Fitting an antibody to the charged helices of a dehydrogenase domain

A helical surface rich in arginine poses a mixed chemical problem. Each arginine offers a positive tip on a flexible, partly nonpolar stalk, while acidic and small hydrophobic residues lie in between, so a binder must accommodate charge and shape together. Here that surface belongs to a 3-hydroxyacyl-CoA dehydrogenase NAD-binding domain-containing protein from Actinomycetes.

Target sequence: MTEKECAVTVERVGVVGAGQMGAGIAEVCARAHVDVLVCEQTRELTTAGRARILRSLDRGVSSGKITERERDHAARRLRFTSDL

The binder is an antibody Fv, with its heavy chain (HC) and light chain (LC) each numbered sequentially.

Starting design: VH: DVQLQESGPSLVKPSQTLSLTCSVTGDVIGVYKLSWIRKFPGNRLEYMGYVYYDGDTFYNPSLKSRISITRDTSKNQYYLDLNSVTTEDTATYYCANEGLDYWGQGTLVTVSA VL: DIVLTQSPATLSVTPGNSVSLSCRASQSVDDVLHWYQQKSHESPRLLIKYAEERESGIPSRFRGRGRGTRFRLSINSVETEDFGMYFCQQRKNKLFTFGGGTKLEIK

Predicted starting complex, target first:
């Protein structure tokens, strides 16, 4: 077992708020194959946050940073809620 | 999950504007990009374009001068306007989400004098 | 524009037999090719993503393969509910395009 494999593995992450910083955290985690739940106070904020994250993934595809498949698989790891 | 439904007139006269609405419903609404696709008589499918949640669009170059795709996020509605229609625009029109895995039922629009 | 050519245009088969449908792209689309089924009076149904990934709820008798410019959809032991139109679609660029379709019909 490598040192990486002996470390704590994060499988799920909750992110409160999908503003600029929260969106970045959610994207990085989803691209690292971590399931992400993003929480916002309202449905409108949830929708805007999701759009921000997915637009950032789309830019990653355009720049060659990730593939279409990687973008889609990351997008599927994101869940959004306004119900707490 | 996501439910999509097209609505609008079934008959449009040549030279008029074809206007359709796509209504989006579901528990978790996450349509950040809404697409319009049409199916001609003879089973040919054509991708028409999309609109992002923030209003940015892409249009099929063959339609670019005639097409407008817009949305009203407060109503979860998306709109297709196709100007200056001819009988060649007769088709079944569909809206679909970004993954094109959820489609509306489709609406047949006939362009006829 | 990326042109997708499907063959055959019509494929007649007795239920229980297996079939293979072809889709050829005018240029490489890598693995960004999807398969749809459309039955009469229904909306297109996504079957296969990225050439080989079955969509959730799609029976294992549907299998996709291919990369680049040549793709196939196989249906093992065709069932009566499988008859209808089949379309390939590419999403390599912003202008998505569809093949002309293969009609799968009872022999």
């Amino acid at each position: 077992m490598t040192e990486k494999e002996c470390a704590v593995t994060v499988e799920r992450v909750g992110v409160v708020g999908a503003g600029q910083m929260g969106a970045g955290i959610a994207e990085v985690c989803a691209r690292a194959h971590v399931d992400v739940l993003v929480c916002e106070q309202t449905r409108e904020l949830t929708t805007a946050g999701r759009a921000r994250i997915l637009r950032s993934l789309d830019r990653g595809v355009s720049s060659g940073k990730i593939t279409e498949r990687e973008r889609d698989h990351a997008a599927r790891r994101l869940r959004f809620t306004s119900d707490l | 999950d996501v439910q999509l439904q097209e609505s609008g007139p079934s008959l449009v006269k040549p030279s008029q504007t074809l206007s359709l609405t796509c209504s989006v419903t579901g528990d978790v609404i996450g349509v950040y990009k809404l697409s319009w696709i049409r199916k001609f008589p003879g089973n040919r499918l054509e991708y028409m374009g999309y609109v992002y949640y923030d209003g940015d669009t892409f249009y099929n170059p063959s339609l670019k001068s005639r097409i407008s795709i817009t949305r009203d996020t407060s109503k979860n509605q998306y709109y297709l306007d196709l100007n200056s229609v001819t009988t060649e625009d007769t088709a079944t029109y569909y809206c679909a989400n970004e993954g094109l895995d959820y489609w509306g039922q489709g609406t047949l629009v006939t362009v006829s004098a | 524009d990326i042109v997708l050519t499907q063959s055959p245009a019509t494929l007649s088969v007795t239920p229980g037999n297996s079939v293979s449908l072809s889709c050829r792209a005018s240029q490489s689309v890598d693995d960004v090719l999807h398969w749809y089924q459309q039955k009469s009076h229904e909306s297109p149904r996504l079957l296969i993503k990225y050439a080989e990934e079955r969509e959730s709820g799609i029976p294992s008798r549907f299998r996709g393969r291919g990369r680049g410019t040549r793709f196939r959809l196989s249906i093992n032991s065709v069932e009566t509910e499988d008859f209808g139109m089949y379309f390939c679609q590419q999403r390599k660029n912003k202008l998505f395009t569809f093949g002309g379709g293969t009609k799968l019909e009872i022999k």

Initially, HC Tyr32, Tyr52 and Tyr53 lie against the target between Thr47 and Asp58, and LC Tyr50 rests on target Glu68, Arg69 and Asp72. Acidic binder residues pair with target Arg50, Arg55 and Arg69. All structures here are predicted, and every effect reflects a computed assessment of the interface, not a measurement. Each mutant is made from, and compared with, the parent, meaning the best design so far.

1. HC G30L scores about level with the parent, which is retained. Glycine and leucine alike only graze target Arg50, so the added side chain in the first HC binding loop finds nothing new to hold.

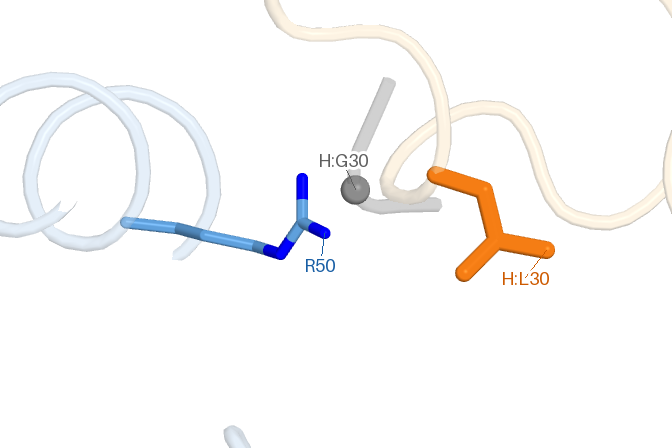
HC G30L beside target Arg50, with the old side chain gray, the new one orange and target residues blue. Here and below, any dashes link polar atoms that lie close in one sampled model; the text counts only contacts that most of the models share.

2. HC D54Q gives a large predicted gain and becomes the parent. In the second HC loop, aspartate forms a salt bridge with target Arg55. Glutamine instead lies against target Ala51 and Arg55 and hydrogen-bonds to the Ala51 backbone. Elsewhere, HC Val28 now meets target Arg43, and HC Lys33 pairs with target Asp58. An amide can donate a hydrogen bond where a carboxylate cannot, which may seat the loop better.

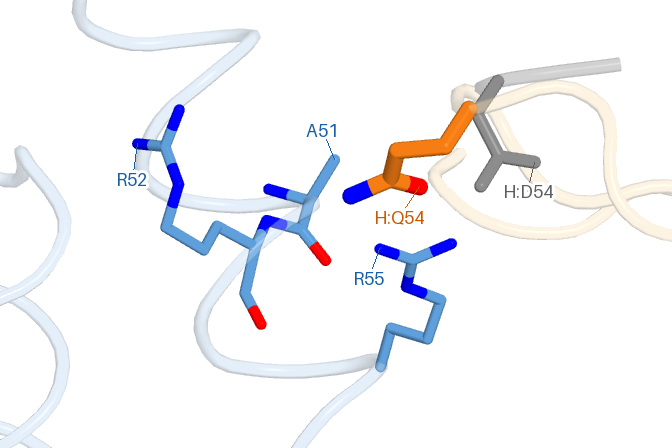
HC D54Q with target Ala51, Arg52 and Arg55.

3. HC I29D with LC K94Q scores far below the parent. HC Ile29 rests against target Thr46 and Arg50, whereas LC Lys94 only brushes target Ser62. The mutant cannot be placed reliably on the target. Putting a charge in place of nonpolar packing may be costly, but the two substitutions cannot be judged separately.

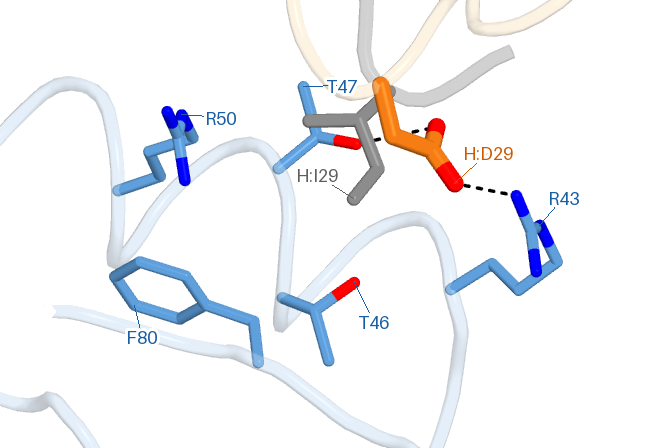
HC I29D with target Thr46, Arg50 and Phe80.

4. HC Y52F with HC Y53F produces a large predicted loss. In the parent, HC Tyr52 lies against target Arg55 and Asp58 and hydrogen-bonds to the latter, while HC Tyr53 covers target Thr47, Ala48 and Ala51. The mutant docks differently, with HC Phe52 on target Val61 and Ser62 and HC Phe53 on target Arg55. Only the hydroxyls are removed, so one or both probably help set the binder's position.

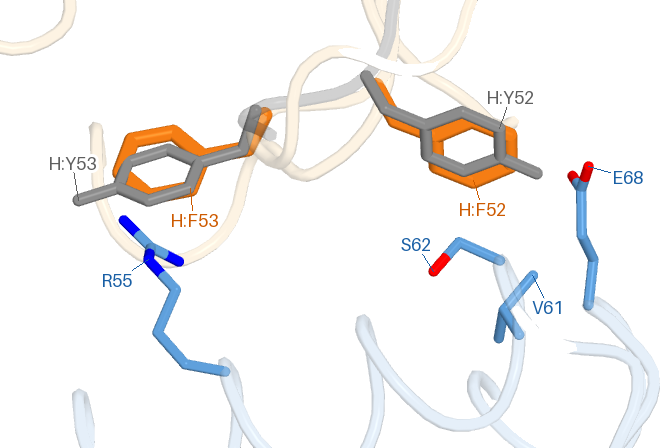
HC Y52F and Y53F near target Arg55, Val61 and Ser62, with the parent overlaid on the mutant's pose.

5. HC V28Y scores below the parent. Valine sits against target Arg43, but tyrosine merely skims target Arg43, Glu44 and Thr47. Although the HC Ile29 backbone gains a hydrogen bond to target Arg50, the larger ring apparently finds no snug seat in this loop.

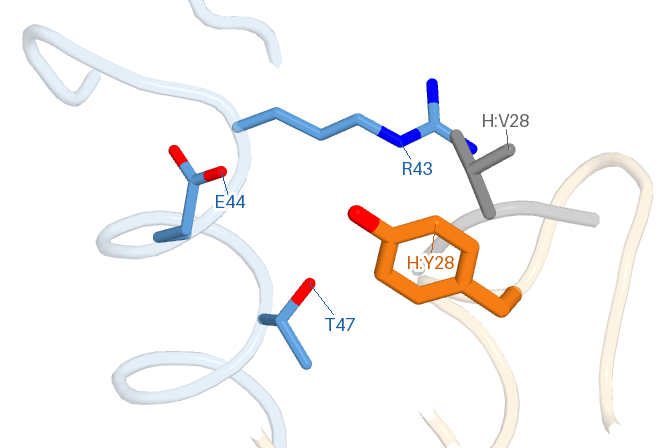
HC V28Y with target Arg43, Glu44 and Thr47.

6. HC Y32M brings a large predicted loss. Tyrosine contacts target Ala51, Leu54 and Asp58 and hydrogen-bonds to target Asp58 and Arg71. With methionine, no dependable arrangement of the complex emerges. A flexible nonpolar chain seems a poor replacement for a rigid ring with a polar tip.

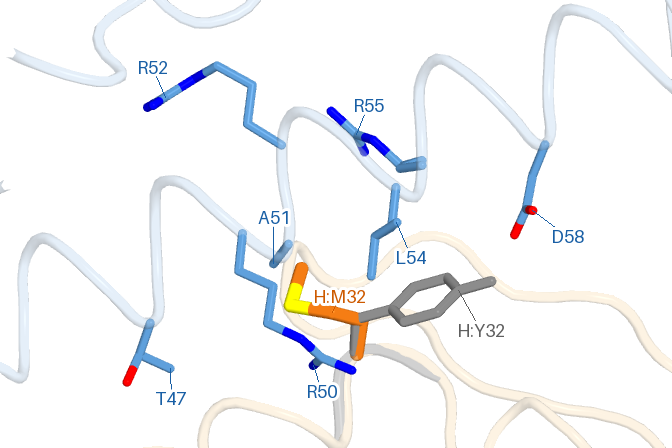
HC Y32M laid onto the parent's pose, near target Ala51, Leu54 and Asp58.

7. HC Y53R with LC Y50N falls far below the parent in score. Two aromatic contacts are removed, that of HC Tyr53 with target Thr47, Ala48 and Ala51, and that of LC Tyr50 with target Glu68, Arg69 and Asp72. The mutant's placement is uncertain, and either substitution or both could be responsible.

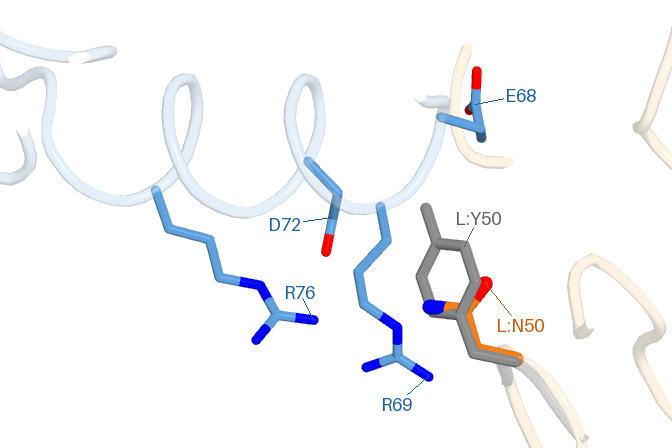
LC Y50N laid onto the parent's pose, near target Glu68, Arg69 and Asp72.

8. HC Y32G is a predicted loss. Glycine gives up the tyrosine's hydrogen bonds and hardly reaches target Ala51, Leu54 and their neighbours. HC Val28, Tyr52 and Tyr53 also lose packing, while HC Glu98, LC Tyr50 and LC Glu53 gain contacts. The tyrosine again appears important, though the contacts do not establish why glycine costs less than methionine.

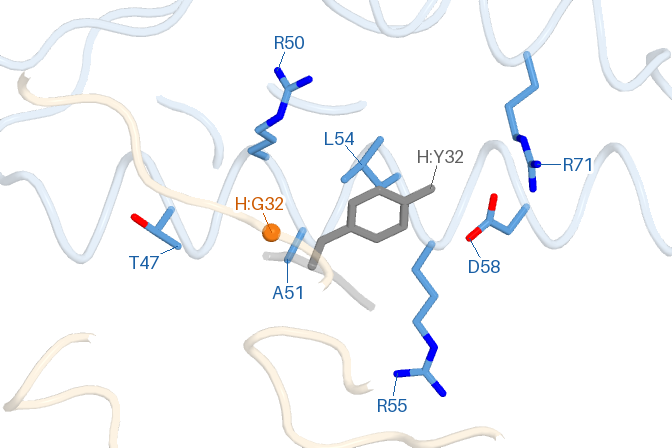
HC Y32G with target Ala51, Leu54, Asp58 and Arg71.

9. With LC D31Y, the mutant scores below the parent. Aspartate in this first LC loop forms a salt bridge with target Arg69. Tyrosine leans on that arginine and hydrogen-bonds to target Thr67, and LC Tyr50 gains a hydrogen bond to the target Glu68 backbone. These additions apparently do not repay the loss of negative charge.

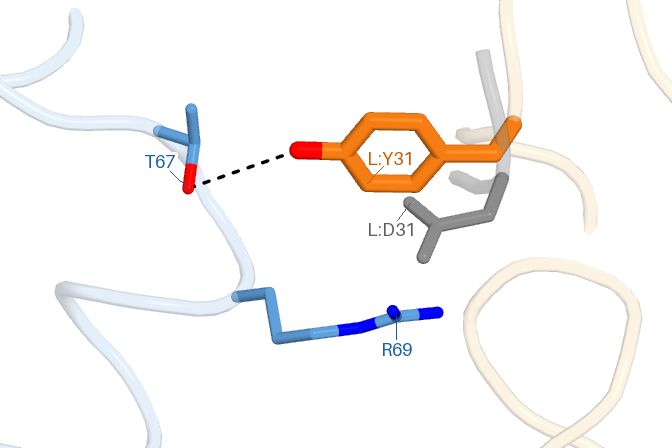
LC D31Y with target Thr67 and Arg69.

10. HC Q54E scores far below the parent. Glutamate trades glutamine's packing and its bond to the target Ala51 backbone for a salt bridge with target Arg55. HC Val28 also loses target Arg43, and LC Glu53 loses target Arg76, although LC Tyr50 gains a bond to the target Glu68 backbone. Both acids trail glutamine here, which suggests that the neutral amide matters more than side-chain length.

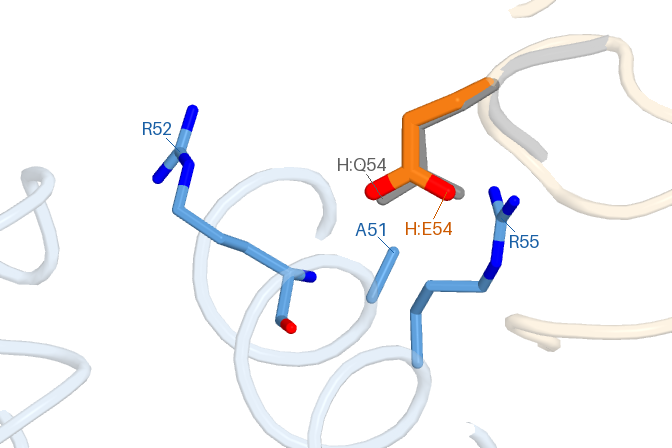
HC Q54E with target Ala51, Arg52 and Arg55.

11. LC D31E yields a predicted gain and is carried forward. The salt bridge to target Arg69 gives way to a glancing contact. Meanwhile LC Tyr50 gains a hydrogen bond to target Glu68, and HC Tyr32 loses one to target Arg71. The longer acid may keep a useful charge while letting its neighbours adjust, but the contacts do not clearly explain the gain.

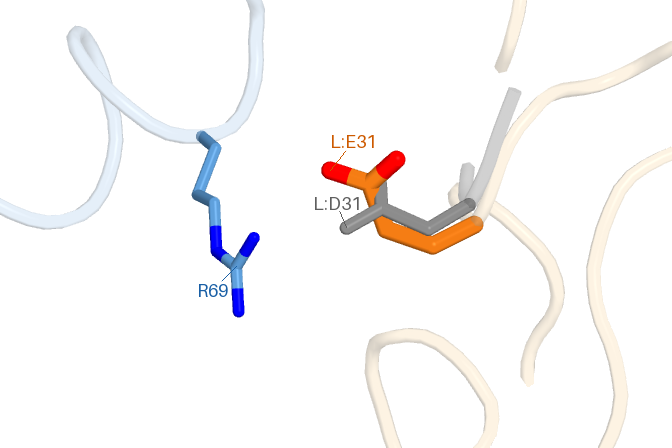
LC D31E beside target Arg69.

12. HC K33V causes a large predicted loss. Lysine forms a salt bridge with target Asp58, which short, uncharged valine cannot reproduce, and the mutant has no well-defined position on the target. Even on an arginine-rich surface, a positive charge seems valuable where it meets an acid.

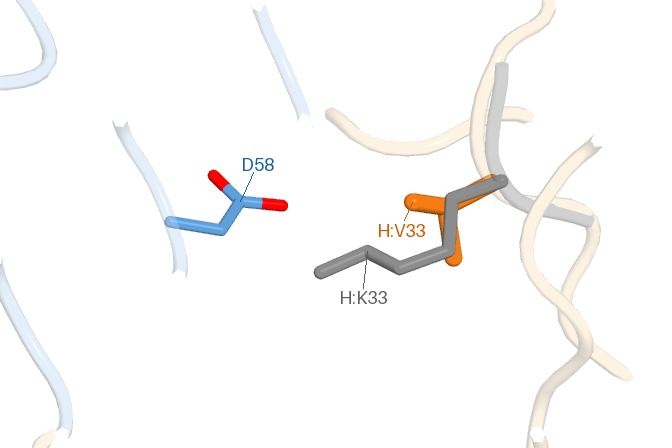
HC K33V laid onto the parent's pose, near target Asp58.

13. HC V28Y, now in the parent carrying LC Glu31, scores far below that parent. Valine's packing against target Arg43 again dwindles to a light touch. HC Asp56 also loses its packing with target Arg55 and its salt bridge with target Arg59, and LC Tyr50 loses its hydrogen bond to target Glu68. Accommodating the ring appears to disturb distant parts of the interface.

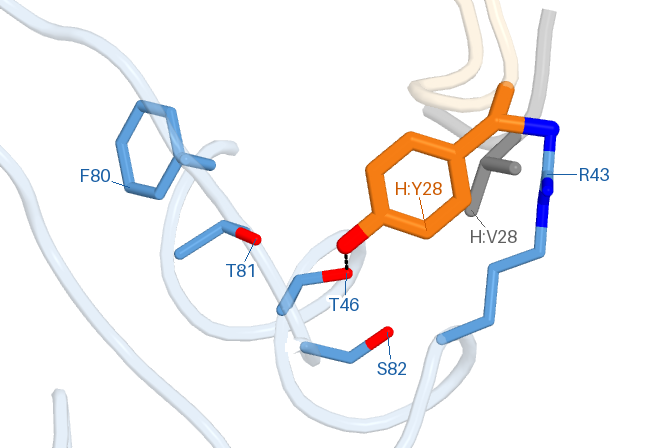
HC V28Y with target Arg43, Thr46 and Phe80.

14. LC F96L registers a predicted loss. Neither residue in this third LC loop touches the target consistently, so direct contacts offer no explanation. An effect on packing within the antibody is possible.

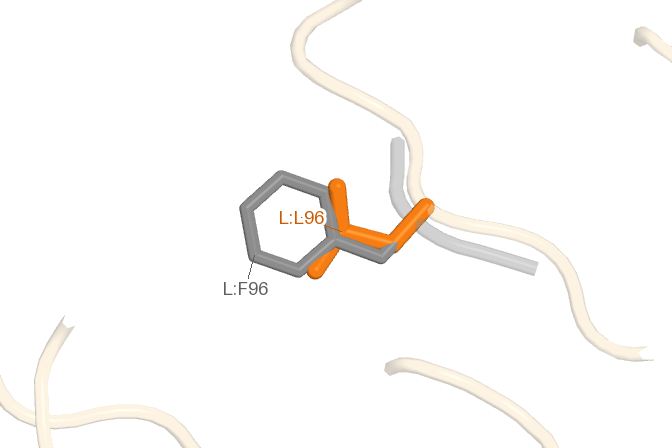
LC F96L, with no target residue near enough to draw.

15. HC D27R with HC Y53K scores far below the parent. HC Asp27 only grazes target Arg43, while HC Tyr53 covers target Thr47, Ala48 and Ala51. No reliable complex is predicted for the mutant. Added positive charge near the target's arginines and loss of the ring are both plausible causes, and this pair cannot distinguish them.

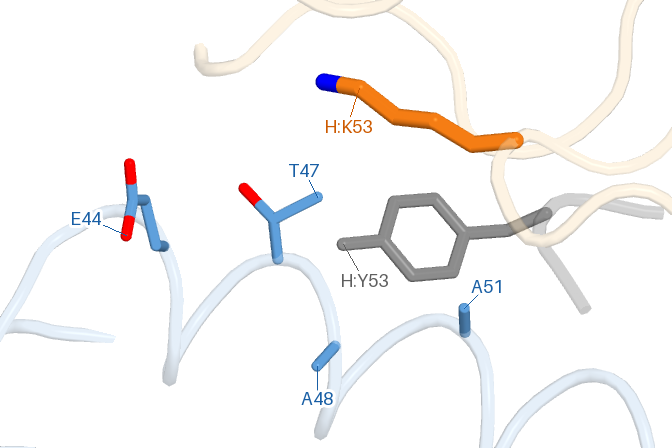
HC Y53K with target Glu44, Thr47, Ala48 and Ala51.

16. HC V28Y with HC I29P scores above the parent, and both substitutions are kept. Where valine meets only target Arg43, tyrosine now lies against target Arg43 and Thr46 and hydrogen-bonds to Thr46. Proline keeps isoleucine's contact with target Arg50 but gives up Thr46 and Phe80. Because HC V28Y alone is a large predicted loss in the same parent, proline probably makes room for the ring or reshapes the loop. Its effect without the tyrosine is untested.

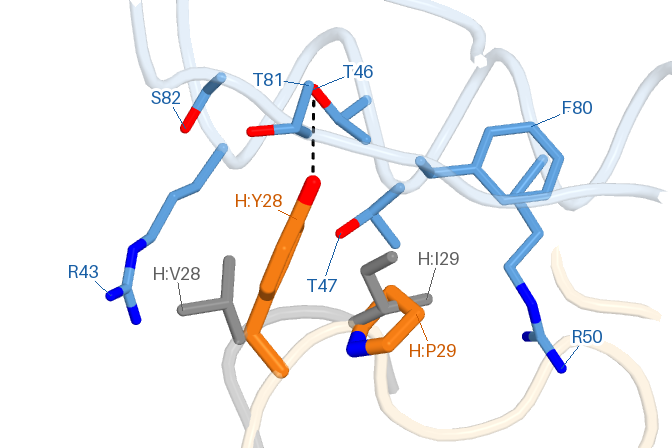
HC V28Y and I29P with target Arg43, Thr46, Arg50 and Phe80.

17. HC G30L, repeated beside HC Tyr28 and Pro29, gives a large predicted loss. Unlike glycine, leucine presses against target Thr46, Thr47 and Arg50, and its backbone hydrogen-bonds to Arg50. However, HC Tyr28 loses its packing with target Arg43 and Thr46, and HC Lys33 loses its salt bridge to target Asp58. A substitution that is neutral in the starting design now seems to displace more valuable contacts.

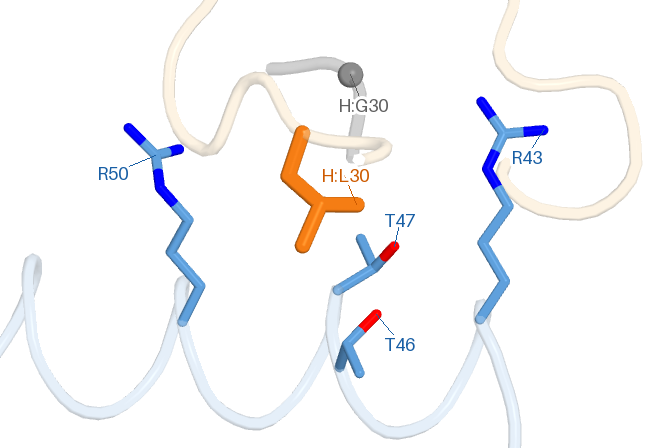
HC G30L with target Arg43, Thr46, Thr47 and Arg50.

18. LC F96L, repeated in the current parent, leaves the score essentially unchanged and is not adopted. Again neither side chain has a lasting contact with the target, and the contacts do not show why the earlier penalty disappears.

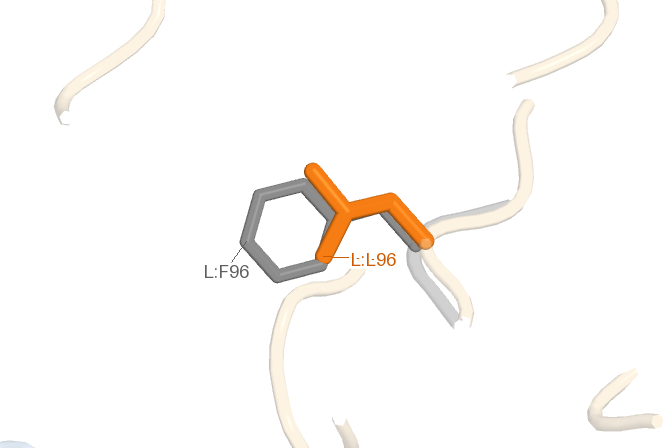
LC F96L, shown without target residues because none lies close enough.

The best design overall is mutant 16, which carries HC V28Y, I29P and D54Q together with LC D31E. It scores far above the starting design, and its interface is predicted with confidence.

Final design: VH: DVQLQESGPSLVKPSQTLSLTCSVTGDYPGVYKLSWIRKFPGNRLEYMGYVYYQGDTFYNPSLKSRISITRDTSKNQYYLDLNSVTTEDTATYYCANEGLDYWGQGTLVTVSA VL: DIVLTQSPATLSVTPGNSVSLSCRASQSVDEVLHWYQQKSHESPRLLIKYAEERESGIPSRFRGRGRGTRFRLSINSVETEDFGMYFCQQRKNKLFTFGGGTKLEIK

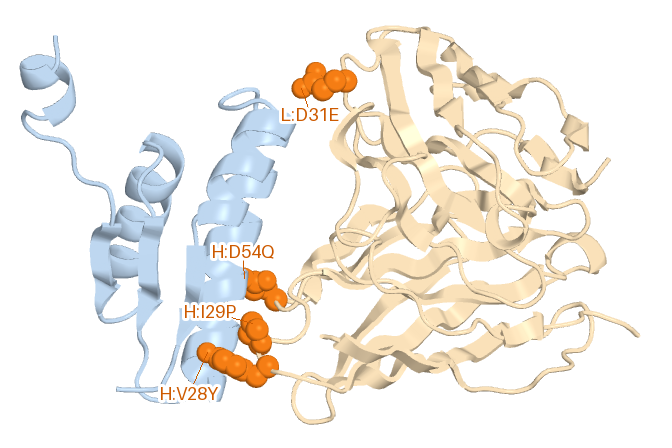
The whole final complex, with the target pale blue, the binder pale orange and side chains that differ from the start as orange spheres.

For this target, the predictions favor tyrosines laid across the helices, supported by well-placed polar groups. At the centre, HC Tyr32 and Tyr52 hydrogen-bond to target Asp58, and HC Lys33 supplies its countercharge. HC position 54 favors a neutral amide that reaches the target Ala51 backbone. HC Tyr53 covers the small residues around target Ala48, and LC Tyr50 spans target Glu68, Arg69 and Asp72, although neither is tested alone. Near target Arg43 and Thr46, HC Tyr28 is favored with Pro29 beside it and Gly30 left small.

Acids meet the surrounding arginines in the final model: HC Asp56 pairs with target Arg55 and Arg59, HC Glu98 with target Arg50, LC Glu53 with target Arg69 and Arg76, and LC Glu31 with target Arg69. Of these positions only LC 31 is varied, and it favors glutamate over aspartate or tyrosine.

The predictions disfavor an acid at HC 54, removal of the central tyrosines or HC Lys33, and added bulk that the first HC loop cannot accommodate. They reward a new salt bridge or packing contact only when it suits the rest of the interface.